Designing a nanobody against a quinoa DUF4283 protein

The target is a DUF4283 domain-containing protein from Chenopodium quinoa, possibly just one domain of it: MVFKQTPMWVRLLDVPLKKRSLEVMYDVGEFLGGFIEADESDPLGWRDSLRIKILVDINKPLRRGLFLAMGKNQSRWVDINYERLADF

The starting binder is a nanobody (VHH): QVQLVESGGSLVQPGGSLRLSCAASGRTRVIKAMGWFRQAPGKEREFVAAISLSDGSTNYADSAKGRFTLSRDNTKNTVYLQMNSLKPDDTAVYYCAASLLSSRSPSPDKYQYWGQGTQVTVSS

Predicted structure:
Amino acid sequence: MVFKQTPMWVRLLDVPLKKRSLEVMYDVGEFLGGFIEADESDPLGWRDSLRIKILVDINKPLRRGLFLAMGKNQSRWVDINYERLADF
Amino acid sequence: QVQLVESGGSLVQPGGSLRLSCAASGRTRVIKAMGWFRQAPGKEREFVAAISLSDGSTNYADSAKGRFTLSRDNTKNTVYLQMNSLKPDDTAVYYCAASLLSSRSPSPDKYQYWGQGTQVTVSS
Repeated sequence: MVFKQTPMWVRLLDVPLKKRSLEVMYDVGEFLGGFIEADESDPLGWRDSLRIKILVDINKPLRRGLFLAMGKNQSRWVDINYERLADF
Repeated sequence: QVQLVESGGSLVQPGGSLRLSCAASGRTRVIKAMGWFRQAPGKEREFVAAISLSDGSTNYADSAKGRFTLSRDNTKNTVYLQMNSLKPDDTAVYYCAASLLSSRSPSPDKYQYWGQGTQVTVSS
């Protein structure tokens, strides 16, 4: 069996300002399949949503979101948009 | 998970030279820039130099320009700081730092990984 992973840009929607850090983006990217890089033109998503490049396993279902821990036993749902998915 | 290990710190006379090394290990593929900061006792951490690992471009603090040269071993995840014409004011602990961004920023806040430091002492 041959596993195939492909680099993809993804957008993380509505990440709270408190959680917009490169450490959080690295951890999210690792959770999603492997962090590759941040969007250096707007690394913390100030002009738009947070955008990171990750490794995606095309043989597995894609996550549409995740719960981001906020402390004090709270979490927040973050939607994930995969860029250029329609181009495949 | 990136680990940084500095080496090469020593006691030298004014006018002397040292070469510091910083080896990165672990998930080094995600590192886009590496650099050096220094901290003398009672002072804030000061930017020295940084290099983009994507295109090799460098950024030097004014205090380092013309005396220090930052370079990278393209076959290894190692950066070097060649320090020439050393002065007593260069005495400090030198820290290697690595960033997920390639921007070679002088701000410590832009670096996510740090070594434990290596002592450089320039004594007359």

The site on the target includes helical residues L22, E23, M25, Y26 and E30, strand residues I36, E37 and A38, and loop residues G34, F35, E40, P43 and L44, so it mixes nonpolar side chains with acidic ones. In the binder's CDR1 loop, R27 forms a salt bridge with target E30, and V30 rests against target Y26 and F35. In CDR3, L101 lies against target L22, E40 and P43, S102 hydrogen bonds to target E40, and Q112 leans on target L22. Numbering runs sequentially along each chain and follows no antibody scheme.

All structures and outcomes here are computed predictions, untested by experiment. Each mutant is made from the template, meaning the best design so far, and compared with it. Edits are always in the binder.

1. What's the binding verdict on L100F, in CDR3? Result: unfavorable, with weaker binding predicted. The binder's L100 only grazes target L22, Y26, F35 and E40. With phenylalanine there, the binder has no reliable modelled position, so there are no new contacts to inspect. A larger nonpolar side chain seems a reasonable match for this patch, but the rigid ring may not fit with the loop as it sits in this template. We keep the starting design.

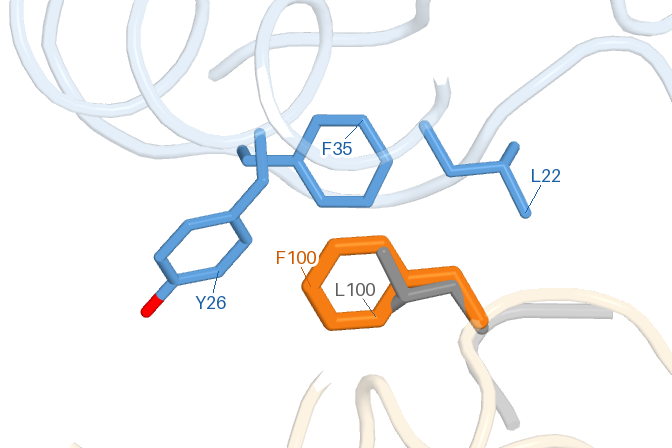
Binder edit L100F near target L22, Y26 and F35, with the old side chain gray, the new one orange and target residues blue. Only one of the repeated predictions is pictured each time, with dashes for its possible hydrogen bonds; some don't hold up in repeat predictions, and the text doesn't count them.

2. Could K110M, in CDR3, cost the binder some of its grip? Result: no, the predicted grip stays about as before. The lysine makes no consistent contact with the target, and the uncharged methionine just brushes target L22. Binder R27 also picks up a hydrogen bond to target Y26. These additions apparently count for little, and the template is unchanged.

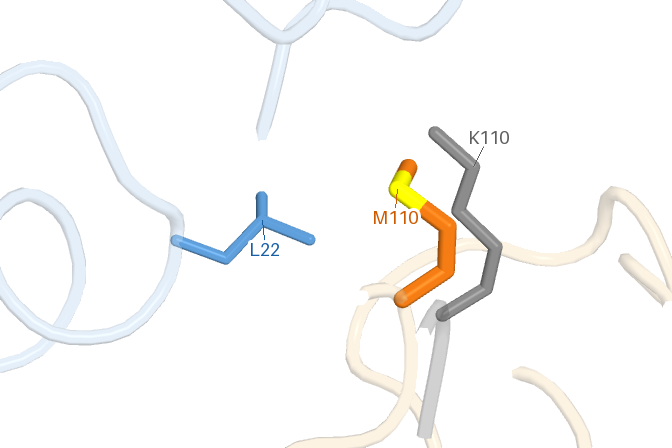
Binder edit K110M near target L22.

3. Does L101P, in CDR3, make the binder stick better? Result: no, predicted binding is worse. The leucine lies across target L22, E40 and P43, whereas the proline mutant cannot be placed with confidence. Proline has less reach and restricts the backbone, so it may both remove packing and disturb neighboring binder S102, which hydrogen bonds to target E40. L101 stays.

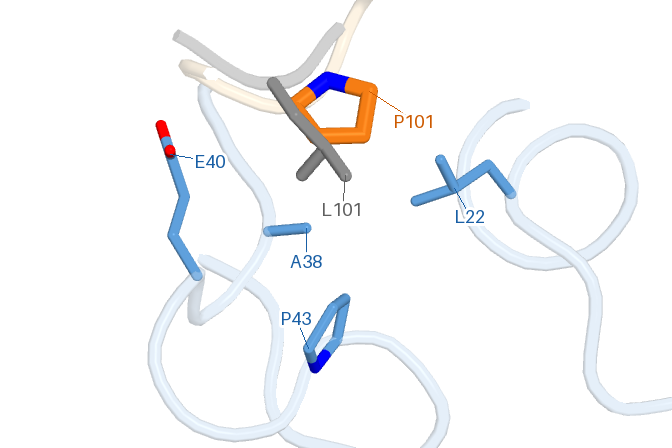
Binder edit L101P, laid onto the template's pose, with target L22, A38, E40 and P43.

4. What's the verdict on Q112A, also in CDR3? Result: unfavorable, as binding is predicted to weaken. Glutamine rests against target L22, and with alanine the way the two proteins meet becomes uncertain. A lone methyl group is probably too short to reach the target's helical surface, which suggests that side-chain length is useful here. The edit is dropped.

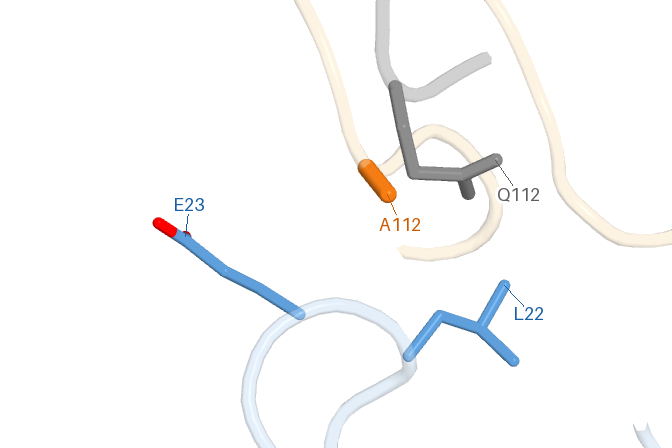
Binder edit Q112A near target L22 and E23.

5. Could S103N, in CDR3, loosen the binder's hold? Result: no, the modelled hold is much the same. Serine and asparagine both merely skim target E40. Asparagine's amide could in principle donate a hydrogen bond to that glutamate, but none appears. The template keeps its serine.

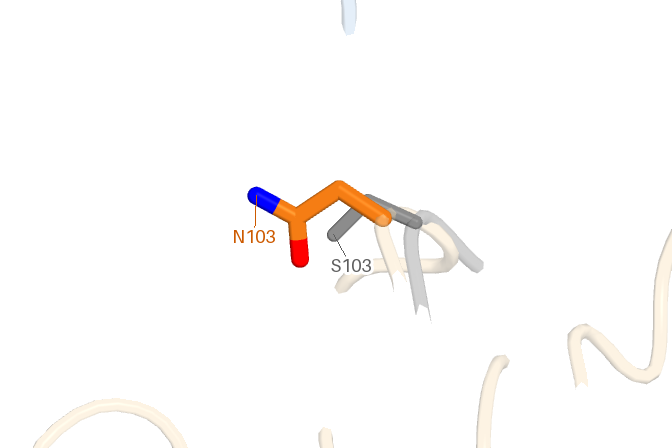
Close-up of binder edit S103N, with no target residue near enough to draw.

6. Does Q112L help the binder stick? Result: yes, it improves predicted binding. Where glutamine leaned on target L22, leucine settles against target E23 and Y26, and binder R27 gains a hydrogen bond to that same tyrosine. Leucine offers the reach that alanine lacks without glutamine's polar tip, which plausibly suits the tyrosine ring and the carbon stem of the glutamate. The R27 bond also appeared with K110M to no clear benefit, so packing is the likelier explanation. This mutant becomes the template.

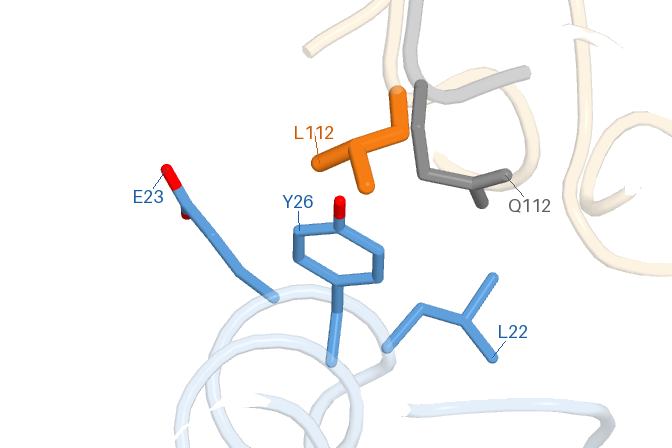
Binder edit Q112L with target L22, E23 and Y26.

7. What's the binding verdict on L100R? Result: strongly unfavorable, with much weaker binding predicted. In the new template, binder L100 sits firmly against target Y26 and F35. The arginine mutant finds no dependable docking position. Although the site has several glutamates, this position faces aromatic rings, and burying a charge among them is probably costly. The template stands.

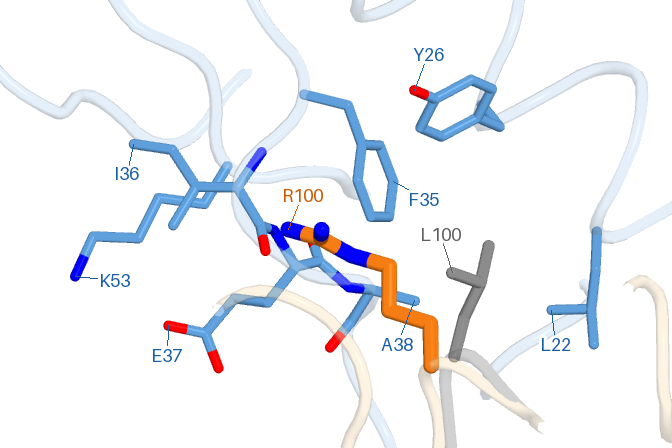
Binder edit L100R, laid onto the template's pose, with target L22, Y26, F35, I36, E37, A38 and K53.

8. Could L100P cost the binder some of its grip? Result: yes, the predicted grip loosens sharply. Leucine's packing against target Y26 and F35 again gives way to an uncertain pose. Proline carries no charge, so being nonpolar is evidently not enough. Its compact ring probably cannot reach the aromatic pair, and it may also bend CDR3 out of shape. We discard the edit.

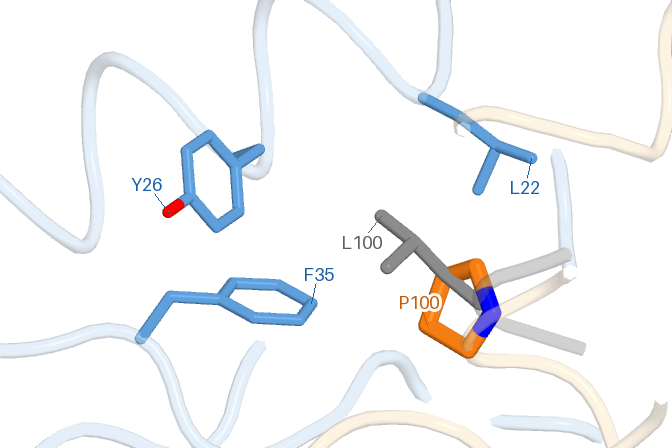
Binder edit L100P with target L22, Y26 and F35.

9. Does L100F, made on the template carrying L112, make the binder stick better? Result: yes, predicted binding improves. Leucine lay against target Y26 and F35, while phenylalanine keeps F35 and spreads onto L22, M25 and A38, a nonpolar patch well suited to a broad ring. Elsewhere, binder K32 forms a salt bridge with target E37, and binder L112 comes to rest on target L22.

Recall that this same edit weakened predicted binding in mutant 1. The two backgrounds differ only by Q112L, so L112 presumably seats the loop in a way that accommodates the ring. An edit's value can depend on the rest of the binder. The template now carries Q112L and L100F.

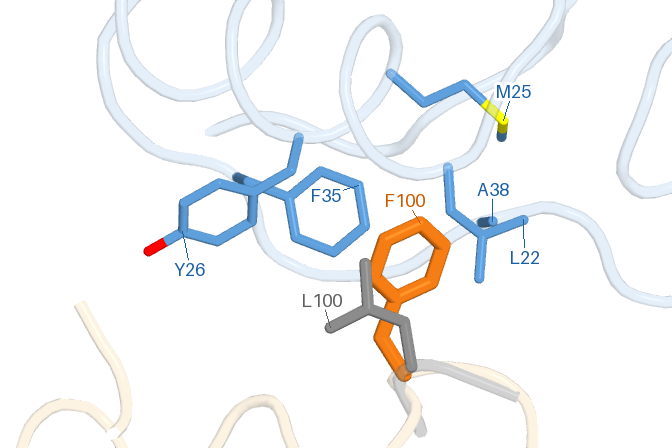
Binder edit L100F with target L22, M25, Y26, F35 and A38.

10. What's the verdict on Y113V, in CDR3? Result: strongly unfavorable, with a large drop in predicted binding. The tyrosine only grazes target Y26, and valine has no lasting contact at all. Binder F100 gains packing on target Y26, but binder R27 loses its hydrogen bond to that residue, and the salt bridge from binder K32 to target E37 disappears. So light a direct contact hardly explains so large a loss. The aromatic side chain may help support the binder's loops, which would account for the effects on CDR1. The edit is not kept.

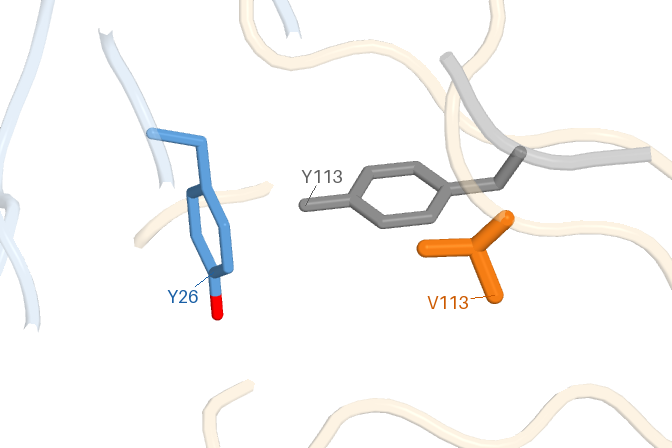
Binder edit Y113V near target Y26.

11. Could S103G weaken the binder's hold? Result: no, the computed hold hardly changes. Glycine brushes target E40 just as serine does. Since neither enlarging this side chain nor removing it makes a clear difference, it probably contributes little to the interface. The template stays as it is.

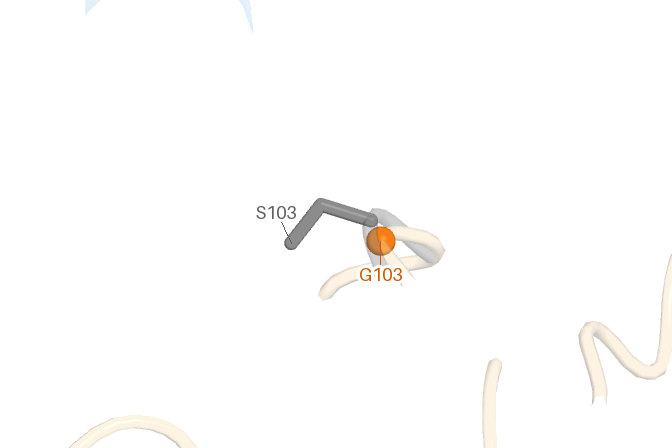
Close-up of binder edit S103G, with no target residue near enough to draw.

12. Does R27I, in CDR1, make the binder stick better? Result: no, it makes predicted binding worse. In the template, arginine forms a salt bridge with target E30 and hydrogen bonds to target Y26 and the backbone of F35. Isoleucine can make none of these and is left faintly touching Y26. Despite the nearby aromatic rings, this spot appears to call for a charged hydrogen bond donor. R27 is retained.

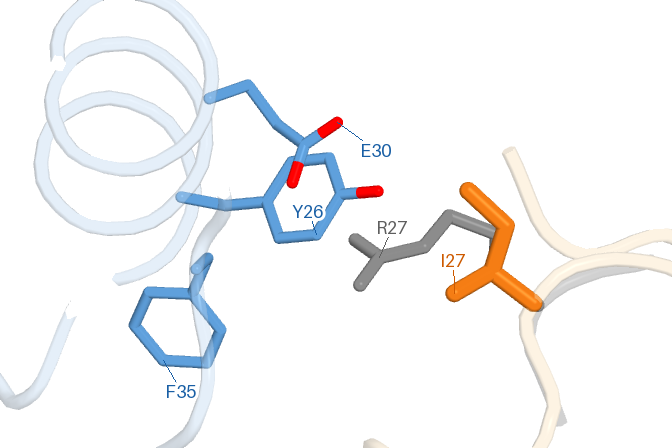
Binder edit R27I with target Y26, E30 and F35.

13. And what's the verdict on R27L? Result: unfavorable, with weaker binding expected. Leucine likewise gives up arginine's bonds to target Y26, E30 and the F35 backbone for a glancing contact with Y26. Differently branched nonpolar side chains fare alike, which points to the missing polar interactions more than to shape. The template is unchanged.

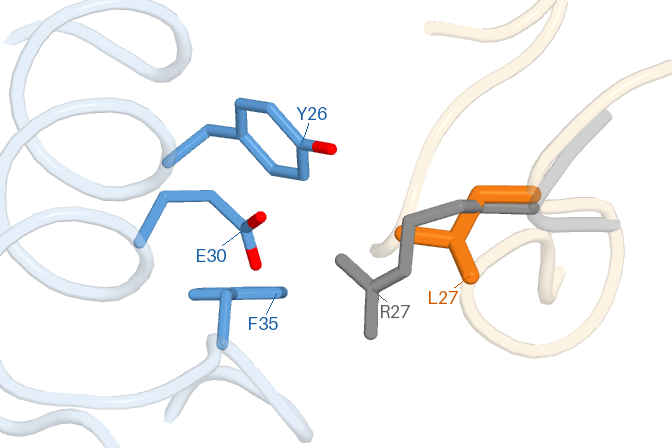
Binder edit R27L with target Y26, E30 and F35.

14. Could R27K and K110M together cost the binder some of its grip? Result: no, the predicted grip tightens. Binder K27 loses arginine's hydrogen bond to target Y26 but preserves the salt bridge with E30 and the bond to the F35 backbone, suggesting that those are the ones that matter. At binder position 110, methionine packs against target L22, which lysine only brushed, a sensible pairing of nonpolar side chains. We cannot assign the gain to either edit, because R27K is not tested alone and K110M was neutral on a different template. Both enter the template.

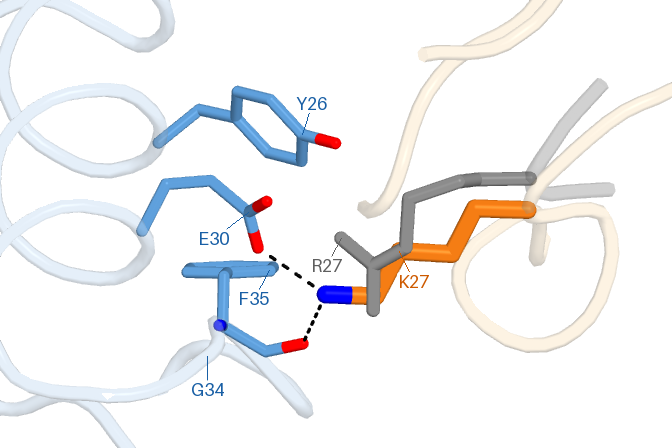
Binder edit R27K with target Y26, E30, G34 and F35.

15. Does Y113W help the binder stick? Result: yes, modelled binding improves. Tyrosine's light touch on target Y26 becomes full packing with tryptophan, and binder F100 also closes onto Y26. That F100 contact appeared with Y113V too, so it is unlikely to explain the gain alone. More plausibly, the larger ring preserves the support that valine could not give while covering more of the target's tyrosine. W113 joins the template.

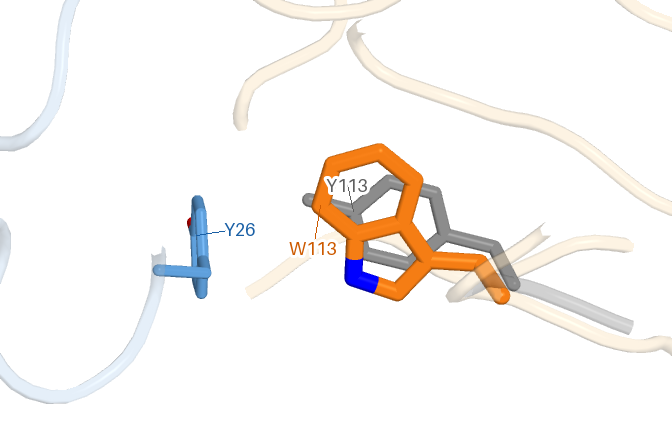
Binder edit Y113W with target Y26.

16. What's the binding verdict on L112Q, which restores the starting residue? Result: unfavorable, with weaker binding predicted. Leucine spans target L22, E23 and Y26. Glutamine keeps contact with E23 and hydrogen bonds to its backbone, but lets go of L22 and Y26. The new bond apparently does not repay the lost nonpolar packing, in agreement with mutant 6. L112 remains.

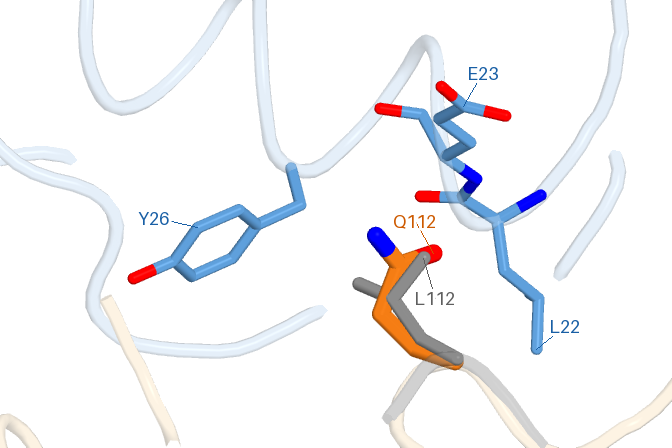
Binder edit L112Q with target L22, E23 and Y26.

17. Could D109E, in CDR3, loosen the binder's grip? Result: no, the predicted grip stays roughly where it was. Aspartate and glutamate both lie at the fringe of target L22. The edit keeps the charge and adds a little length without finding a new partner, so the template is unchanged.

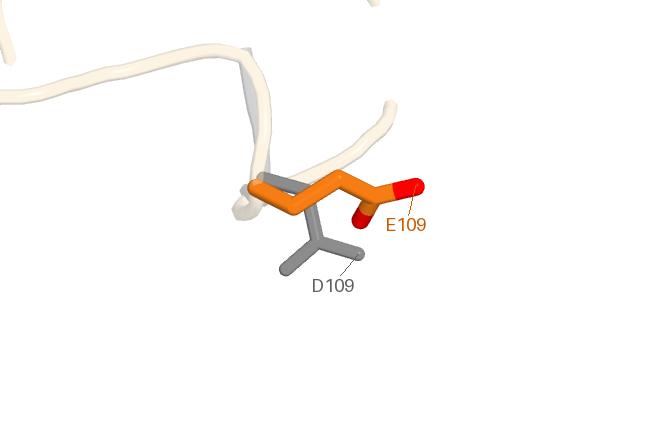
Close-up of binder edit D109E, with no target residue near enough to draw.

The best design overall is mutant 15, carrying R27K, L100F, K110M, Q112L and Y113W. It is predicted to bind far better than the starting nanobody, with a confidently modelled interface.

Its sequence is: QVQLVESGGSLVQPGGSLRLSCAASGKTRVIKAMGWFRQAPGKEREFVAAISLSDGSTNYADSAKGRFTLSRDNTKNTVYLQMNSLKPDDTAVYYCAASFLSSRSPSPDMYLWWGQGTQVTVSS

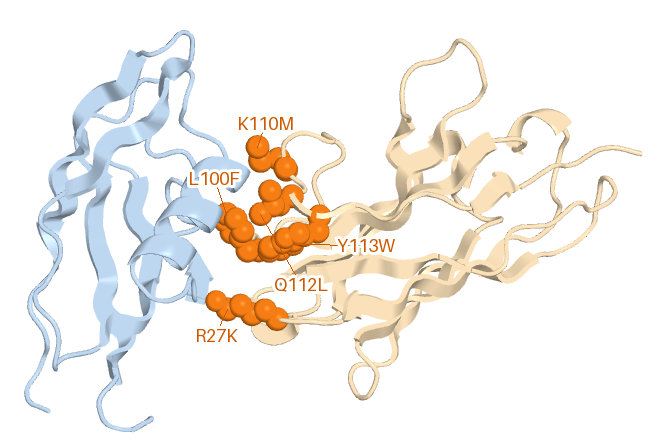
The whole final complex, with the target pale blue, the binder pale orange and side chains that differ from the start shown as orange spheres.

So what does this target want from a binder? The predictions favor generous nonpolar packing from CDR3. Binder F100 covers target L22, M25, Y26, F35 and A38, though its ring is favored only once L112 is present. L112 spans target L22, E23 and Y26, W113 puts a large aromatic ring against Y26, and L101 lies on L22, E40 and P43. From CDR1, V30 adds packing on target F35.

Around that core, the predictions favor polar partners for the target's glutamates. Binder position 27 suits a positive side chain that reaches target E30 and the F35 backbone. Binder K32 pairs with target E37, and S102 hydrogen bonds to target E40, although neither is tested by an edit. Binder positions 103 and 109 tolerate the changes tried, and the role of M110 is uncertain, since it is not among the final design's main contacts.

The predictions argue against arginine at binder position 100, proline at 100 or 101, alanine or glutamine at 112, valine at 113, and nonpolar replacements for the positive charge at 27.